# Reshaping a minibinder against a HEPN domain-containing protein

The target is a bacterial HEPN domain-containing protein.

Target sequence: MNEDYGNDLSDYRLNKVKSLADEAKLLFDNRRYDGSVNRSYYAIFSAIRSLLSLLGLDSRKHSGVISYFDRYFVRSGIFDREFSSIAHNSFDVRQASDYQDFYVISEAQAQTQLEHCMKFISEAEEKRSLLLRGEIKLPNVE

Starting binder sequence: QDEDDLSDEELLRRVDARFDELMDMPGNPADDFDAKLSSVLKKYAKEGLGFKSFPALLYRAMREFDAEQ

A model of the two together, with the target as the first chain:
């Protein structure tokens, strides 16, 4: 029986999300836009994995993480479609930043990712709380 | 081993510090570490584990991840 461990992992990941978001803001304020985008990405994906931990689901690949999020949290109506777009975009921007030596993330791009990150984690925190209190029914994985 | 003497808070601090190190490395090592947490949790939950706490389990996952590097 691993239900308690799934909730424990979900808690750990959500607490890490908050720390990552704070780091993203700090890096942005210090004009470290590549680092800010990196932390915004990890915050969003850790938030998704926090939600998936409630269902006992995981994937080693970001595409699998987004696929499970879309299937169980967006298609169910718990999250609006916008949040799927935010997750996809955050990975794309992070990939561009990580793999091109002369690629420069603009202030505007980093600001957008930080705003998306804050919006995403606020929604994830609220919906996770509702799911844990039973006010929204957990998606059925089987 | 020394981890038996560590508090749950210290175990979590060490896991968090390792996560931060990995996020500064190129590639996807922080993603790989996060996925490892899930797989180790599933493995040891299925086996009926003798860990003293959830932080101890996370710390074991970190040690296994590092041993694979």
């Amino acid at each position: 029986m691993n239900e308690d461990y799934g909730n424990d992992l979900s808690d750990y990941r959500l607490n890490k999300v908050k720390s990552l978001a704070d780091e993203a803001k700090l890096l942005f304020d210090n004009r470290r836009y590549d680092g800010s985008v990196n932390r915004s990405y990890y915050a969003i994906f850790s938030a998704i994995r926090s939600l998936l931990s409630l269902l006992g689901l995981d994937s080693r690949k970001h595409s699998g993480v987004i696929s499970y999020f879309d299937r169980y949290f967006v298609r169910s109506g718990i999250f609006d479609r916008e949040f799927s777009s935010i997750a996809h975009n955050s990975f794309d921007v992070r990939q561009a930043s990580d793999y091109q030596d002369f690629y420069v993330i603009s202030e505007a791009q980093a600001q957008t990712q930080l705003e998306h990150c804050m919006k995403f984690i606020s929604e994830a925190e609220e919906k996770r709380s509702l799911l844990l209190r039973g006010e929204i029914k957990l998606p059925n994985v089987e | 081993q020394d981890e038996d003497d560590l508090s749950d808070e210290e175990l979590l601090r060490r896991v968090d510090a390792r996560f931060d190190e990995l996020m500064d490395m190129p590639g996807n090592p922080a993603d790989d570490f996060d996925a490892k947490l899930s797989s180790v949790l599933k493995k040891y939950a299925k086996e009926g584990l003798g860990f003293k706490s959830f932080p101890a389990l996370l710390y074991r996952a970190m040690r296994e991840f590092d041993a694979e590097q």

All structures and outcomes here come from computation, not from measured binding.

## Round 1

Predicted annotation for Phe19Trp + Asp24Leu + Asp31Glu + Phe54Met: strongly affinity-reducing. In the baseline (the best design so far), binder Phe19 and Asp24 in helix 1 contact target Lys16 and Arg39, respectively. Binder Asp31 in helix 2 hydrogen-bonds to target Tyr41, and binder Phe54 in helix 3 rests against target Tyr5, Asp8, Leu9 and Tyr12. The variant has no reliable pose, but losing the Asp24 salt bridge and the Phe54 ring may both matter.

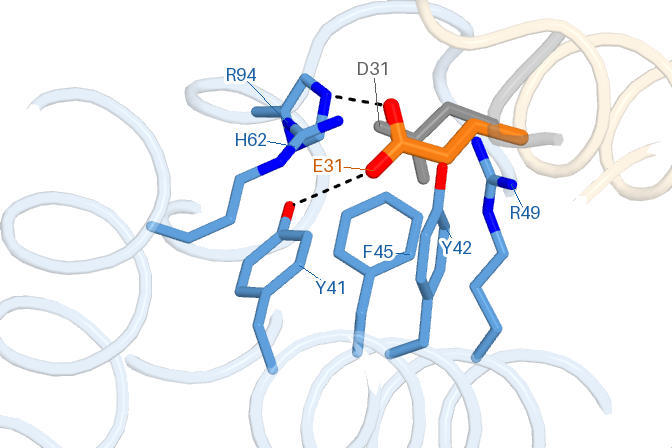
Asp31Glu near target Tyr41, Tyr42 and Arg49, with the old side chain gray, the new one orange and target residues blue. The close-ups each come from a single predicted structure, whose polar contacts are dashed; some don't hold up in repeat predictions, and the text doesn't count them.

## Round 2

The Asp16Gln + Gly27Asn + Ala30Asp + Asp31Glu variant is one to drop, predicted to bind worse. Binder Asp30 gains a salt bridge to target Lys16, and the longer Glu31 reaches target Tyr42, His62 and Arg94. However, binder position 16 loses its hydrogen bond to target Tyr12, and loop positions 27 and 28 lose theirs to target Arg94. The new charge pairs apparently do not repay these losses.

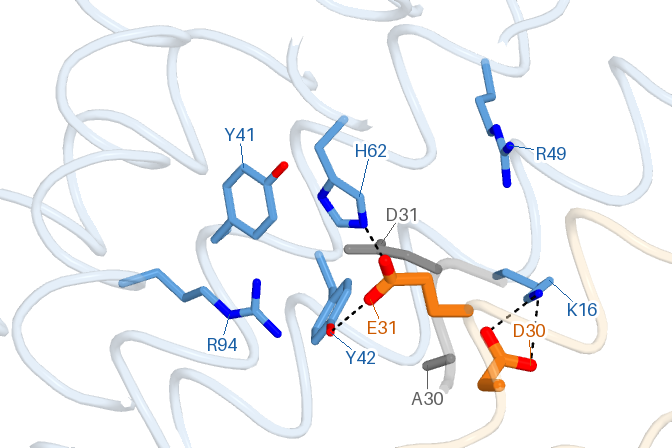
Asp31Glu and Ala30Asp with target Lys16, Tyr42, His62 and Arg94.

## Round 3

With Ala35Ile + Ala45Tyr + Phe54Asp installed, the binder is expected to be far inferior. No dependable pose emerges. Binder Ala35 sits against target Arg60, where branched isoleucine may not fit, while Ala45 has no stable partner. Aspartate at binder position 54 would put a charge in a largely hydrophobic patch, beside the like charge of target Asp8.

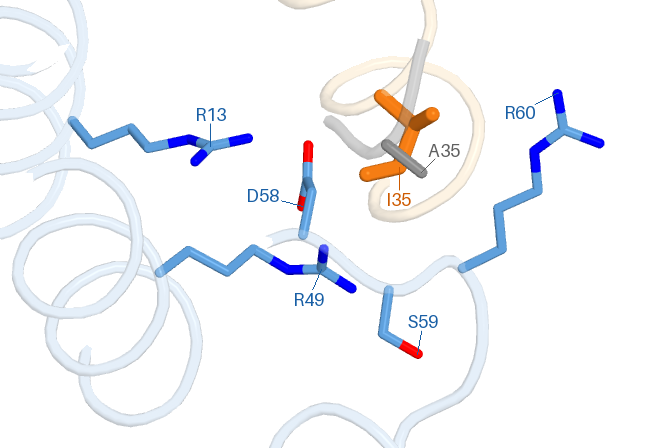
Ala35Ile with target Arg49, Asp58, Ser59 and Arg60.

## Round 4

In silico, the affinity of Leu12Ile + Gly27Asp + Phe65Trp improves over the baseline. Binder Ile12 keeps the hydrophobic contact with target Tyr12, and Trp65 stays off the interface. Binder position 27 gives up its backbone hydrogen bond to target Arg94 and only grazes target Tyr99. The gain may be indirect: binder Met23 adds a backbone hydrogen bond to target Asn38, and binder Asp32 a salt bridge to target Arg60. All three replacements enter the baseline.

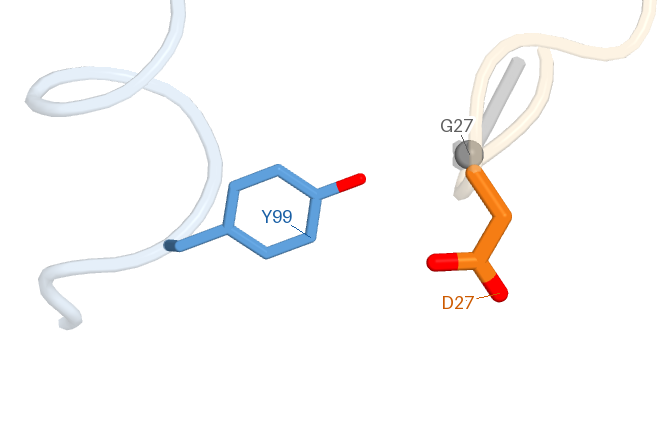
Gly27Asp beside target Tyr99.

## Round 5

Predicted annotation for Phe19Gln + Lys42Gln + Gly50Ser: affinity-reducing. The pose shifts, and binder position 19 leaves target Tyr12 and Lys16. Binder position 42 trades a hydrogen bond with the target's Gly56 backbone for one with its Glu23, while Ser50 finds no partner. Helix 2 also loses the salt bridges from its Asp34 to target Arg13 and Arg49 and the packing of its Leu37 on target Leu9, suggesting that it sits less well.

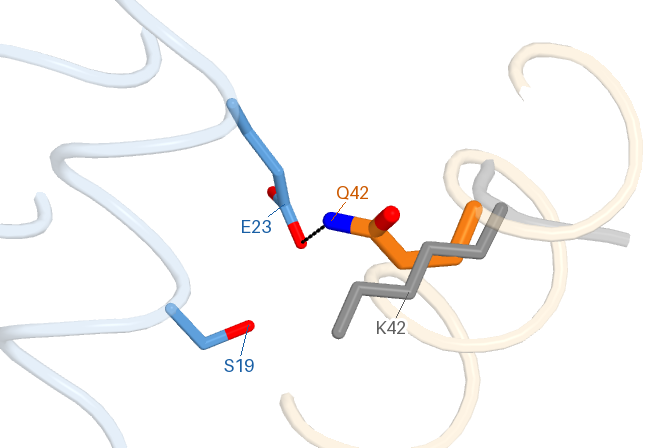
Lys42Gln near target Ser19 and Glu23, with the old binder overlaid on the new pose.

## Round 6

The Asp16Glu + Asn28Tyr + Phe54Leu variant is a drop, with much weaker predicted binding. In a shifted pose, binder Glu16 loses the hydrogen bond to target Tyr12. Binder Tyr28 merely leans on target Arg94, where asparagine hydrogen-bonds to both that residue and target Tyr42. Binder Leu54 retains only target Asp8, so hydrophobicity alone may not substitute for a broad, flat ring.

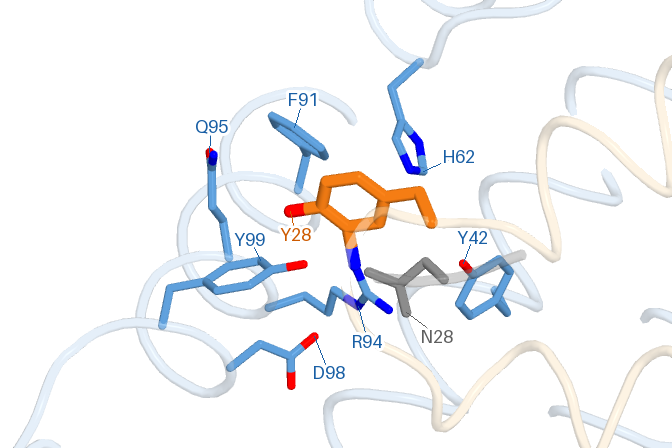
Asn28Tyr among target Tyr42, Phe91 and Arg94.

## Round 7

With Asp31Glu + Phe54His + Leu57Phe installed, the binder should prove far inferior, according to the model. It cannot be placed with confidence. Lengthening binder Asp31 risks its hydrogen bond to target Tyr41. In helix 3, a smaller, more polar ring at 54 and a bulkier residue at 57 could both disturb packing around target Tyr5.

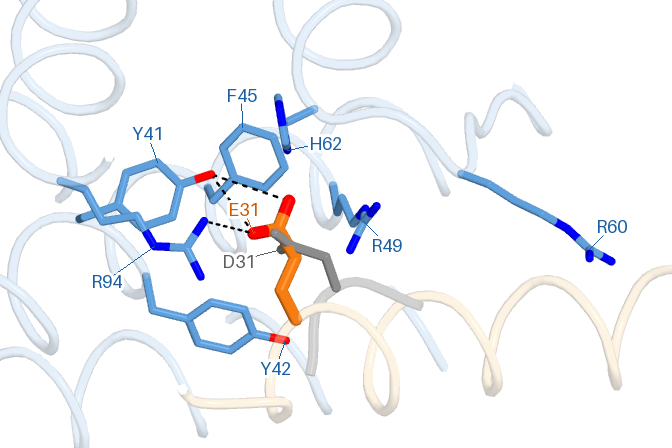
Asp31Glu with target Tyr41, Arg49 and His62.

## Round 8

In silico, the affinity of Ile12Phe + Asp24Arg + Phe54Tyr declines sharply relative to the baseline. No credible pose is found. Arginine at binder position 24 would face target Arg39, turning attraction into repulsion. Binder positions 12 and 54 both touch target Tyr12, and enlarging them together may crowd it.

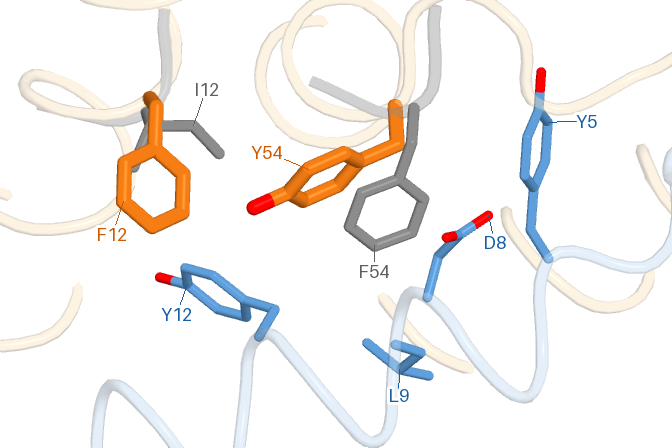
Phe54Tyr and Ile12Phe with target Tyr5, Asp8, Leu9 and Tyr12, the variant overlaid on the earlier design's pose.

## Round 9

Predicted annotation for Asp32Asn + Ala35Met + Lys42Arg: affinity-reducing. Binder Met35 spreads over target Arg49, Asp58, Ser59 and Arg60. But neutral Asn32 forfeits the salt bridge to target Arg60, and binder Arg42 loses the hydrogen bond to target Gly56. Binder Met23, Asn28 and Asp31 also lose hydrogen bonds, although Asp31 gains one to target His62. Extra packing seems a poor exchange for this polar network.

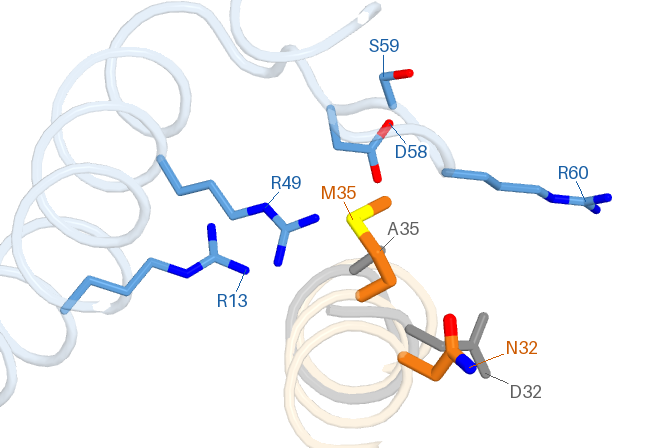
Ala35Met and Asp32Asn with target Arg49, Asp58, Ser59 and Arg60.

## Round 10

The Val15Ala + Asp16Asn + Asp27Asn + Ala35Leu variant is a drop, modelled to bind far worse. It docks differently: binder Asn16 moves from target Tyr12 to Tyr42 and Asp98, and binder Leu35 from target Arg60 to Tyr12. Binder positions 15 and 27 lose their faint contacts. Removing acids and enlarging Ala35 may together disfavor the original fit along this arginine-rich surface.

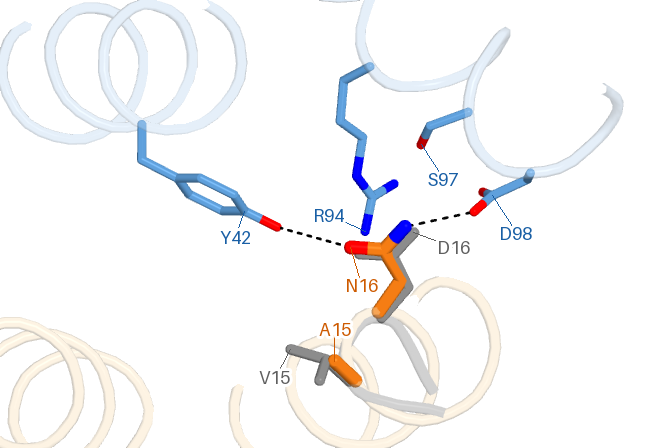
Asp16Asn and Val15Ala near target Tyr42 and Asp98, with the old binder overlaid on the new pose.

## Round 11

With Val15Met + Asp20Tyr + Met23Tyr + Leu58Tyr installed, the binder is predicted to be far inferior. Binder Asp20 normally pairs with target Lys16, Met23 nestles among target Leu20, Arg39 and Tyr42, and Leu58 covers target Tyr12. All four larger side chains find partners, but in another pose, with binder Tyr20 on target Phe45 and Arg49. The original interface probably cannot accommodate so much added bulk.

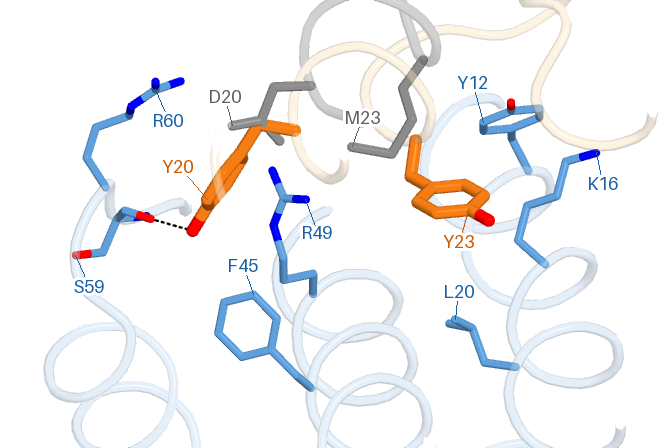
Met23Tyr and Asp20Tyr with target Lys16, Phe45 and Arg49, the old binder overlaid on the new pose.

## Round 12

In silico, the affinity of Phe19Leu + Met23Val + Asn28Thr is on par with the baseline, which stays unchanged. Binder Leu19 still touches target Lys16. Binder Val23 keeps target Arg39, Tyr42 and the backbone bond to Asn38, so a smaller aliphatic residue seems tolerable here. Binder Thr28 loses asparagine's hydrogen bonds and Asp34 its salt bridges, perhaps offset by a backbone bond from binder Asp27 to target Arg94.

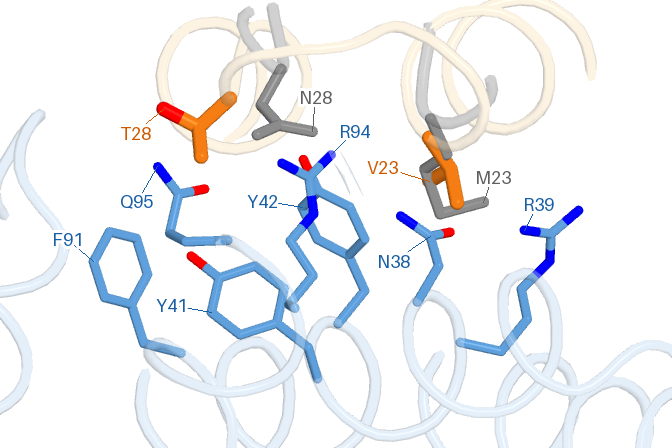
Met23Val and Asn28Thr with target Asn38, Arg39, Tyr42 and Arg94.

## Round 13

Predicted annotation for Phe19Trp + Asp24Thr + Asn28Phe: strongly affinity-reducing. Binder Trp19 still meets target Lys16, but uncharged Thr24 releases target Arg39. Binder Phe28 has no side-chain group to hydrogen-bond with target Tyr42 or Arg94. The salt bridge from binder Asp32 to target Arg60 also goes, and a new one from binder Asp16 to target Lys16 apparently cannot compensate.

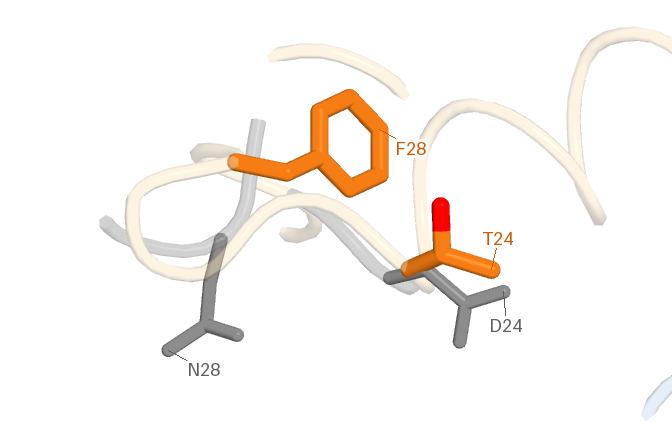
Asn28Phe and Asp24Thr, with the old binder overlaid on the new pose and no target residue near enough to draw.

## Round 14

The Asp2Ser + Met25Gln + Lys36Phe + Lys42Gln variant is a keeper, predicted to bind better. Binder Gln25 gives the loop a new backbone hydrogen bond to target Arg94. Binder Gln42 preserves the bond to the target's Gly56 backbone, which evidently needs no positive charge. Binder Ser2 and Phe36 make no lasting contact, while Ala45 settles against target Tyr5.

These gains may outweigh the lost contacts of binder Asp20 with target Lys16 and binder Leu37 with target Leu9. Lys42Gln also appears in the weaker round 5 variant, so its effect cannot be read apart from its companions. All four replacements carry forward.

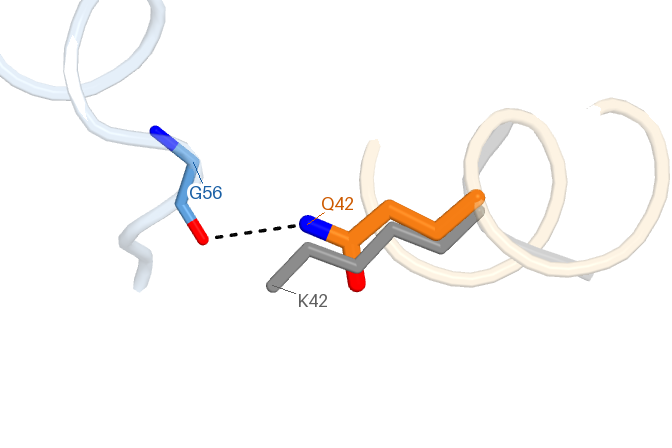
Lys42Gln beside target Gly56.

## Round 15

With Phe19Lys + Val40Arg + Ala56Arg installed, the binder is expected to be superior. Binder Lys19 only brushes target Lys16 and Ser46, and neither arginine engages the target, so direct contacts do not explain the gain. Elsewhere, binder Asp20 regains target Lys16, binder Asp16 packs against target Tyr12, and binder Asp31 against target Arg49, while the loop releases target Tyr99. The ring at position 19 appears dispensable. This variant becomes the baseline.

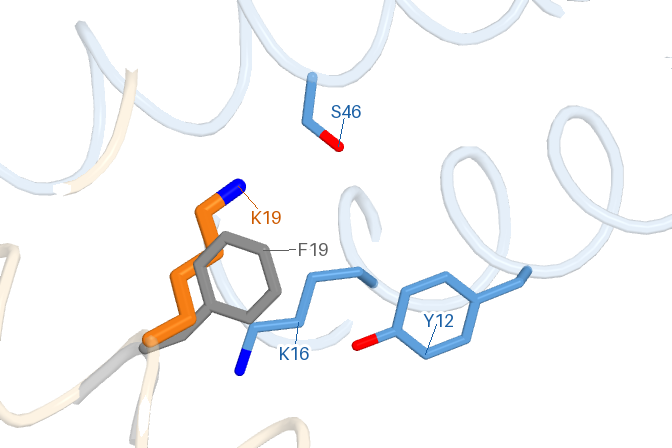
Phe19Lys with target Tyr12, Lys16 and Ser46.

## Round 16

In silico, the affinity of Met23Phe + Gln25His + Lys46Phe + Gly50Ala falls far below the baseline. The pose shifts, and binder Phe23 leaves methionine's site for target Tyr12 and Lys16. Binder His25 loses the backbone bond to target Arg94, while Phe46 and Ala50 find no partner. Binder Ile12, Asp16 and Asp20 lose contacts too. As in round 11, a ring at position 23 may fit poorly.

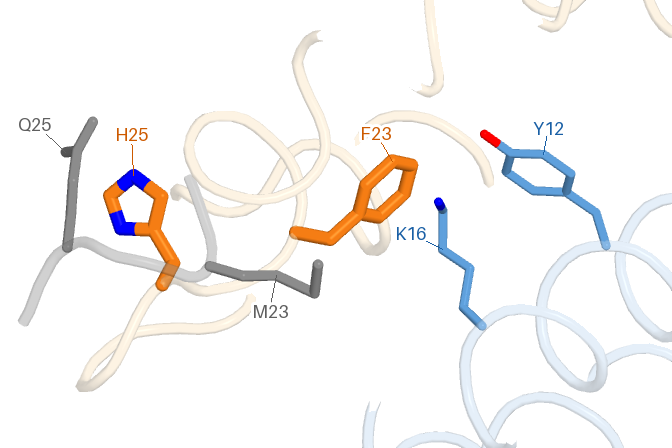
Met23Phe and Gln25His near target Tyr12 and Lys16, with the old binder overlaid on the new pose.

## Round 17

Predicted annotation for Ala35Gly + Glu47Phe + Leu57Gln + Leu58Trp: strongly affinity-reducing. The pose is uncertain. Glycine removes the binder's methyl group beside target Ser59 and Arg60 and may loosen helix 2, whereas position 47 has no stable contact to lose. Binder Leu57 and Leu58 cover target Tyr5 and Tyr12, and making one polar and the other bulky plausibly spoils that fit.

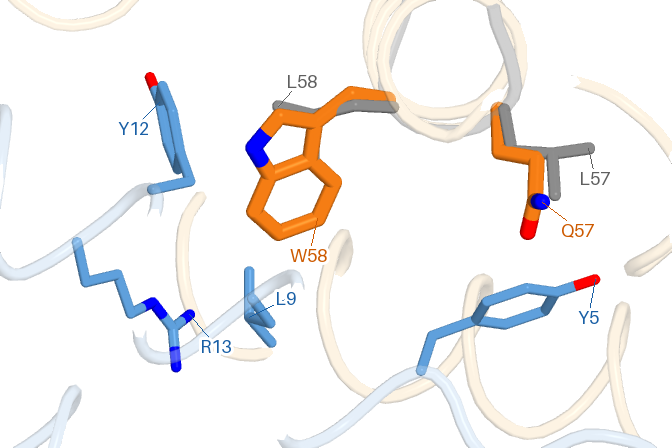
Leu58Trp and Leu57Gln with target Tyr5, Leu9 and Tyr12, the variant overlaid on the earlier design's pose.

## Round 18

The Asp24Asn + Asp34Ser + Gly50Ser variant is a drop, with far weaker computed binding. No trustworthy pose remains. Binder Asp24 and Asp34 form salt bridges with target Arg39 and Arg49, respectively, which neutral side chains cannot reproduce. Binder Gly50 hardly meets the target, though serine could restrict its loop.

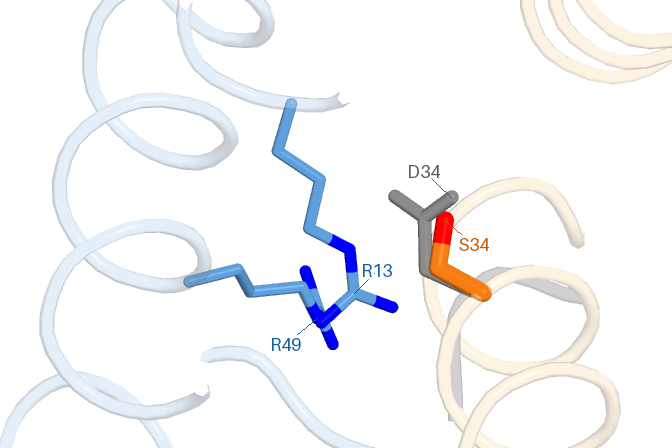
Asp34Ser with target Arg13 and Arg49, the variant overlaid on the earlier design's pose.

## Round 19

With Gln25Pro + Ala35Ser + Phe54Arg installed, the binder is predicted to be far inferior. Its placement is unresolved. Proline could distort the binder backbone that bonds to target Arg94, and serine makes the small contact at target Ser59 and Arg60 more polar. Arginine at binder position 54 might reach target Asp8, but sacrifices the ring against target Tyr5, Leu9 and Tyr12.

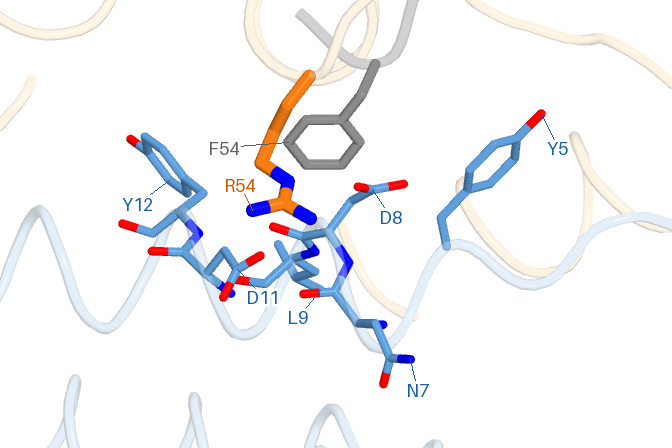
Phe54Arg with target Tyr5, Asp8, Leu9 and Tyr12, the variant overlaid on the earlier design's pose.

## The final design

The best design is the round 15 variant, which also carries the replacements from rounds 4 and 14. It has a confidently modelled interface and is predicted to bind far better than the starting binder.

Final sequence: QSEDDLSDEELIRRVDARKDELMDQPDNPADDFDAFLSSRLQKYAKEGLGFKSFPRLLYRAMREWDAEQ

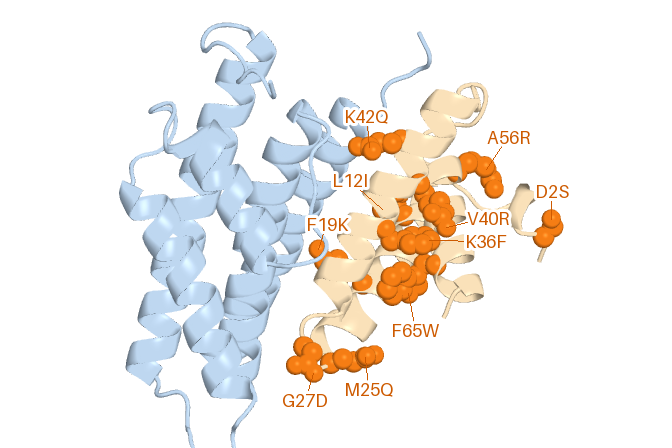
The final complex, with the target pale blue, the binder pale orange and side chains that differ from the start as orange spheres.

## What the predictions favor

Because replacements always come in groups, these preferences are inferred from recurring patterns.

The target's Tyr5, Leu9 and Tyr12 favor a fitted hydrophobic surface, supplied by binder Ile12, Leu41, Phe54, Leu57 and Leu58. Every variant that replaces Phe54, Leu57 or Leu58 fares far worse. Target Leu20, Arg39 and Tyr42 suit an aliphatic residue at binder position 23, with methionine preferred over rings and valine apparently tolerated. Binder position 35, beside target Ser59 and Arg60, is best left as alanine.

The target's basic residues favor aspartates: binder Asp20 for target Lys16, Asp24 for target Arg39, and Asp31 and Asp34 for target Arg49. The evidence is most consistent for Asp24, whose replacement always accompanies a large predicted loss. Hydrogen bonds complete the interface, joining binder Asp16 to target Tyr12, binder Ser38 to target Arg13 and Asp58, binder Gln42 to the target's Gly56 backbone, and both binder Asn28 and the Gln25 backbone to target Arg94.

The predictions argue against removing those acids, lengthening Asp16 or Asp31, placing aromatic rings at binder positions 23 or 28, and replacing the loop's Gly50. The favored variants leave the main anchors nearly intact and change residues at the rim of the interface or away from it.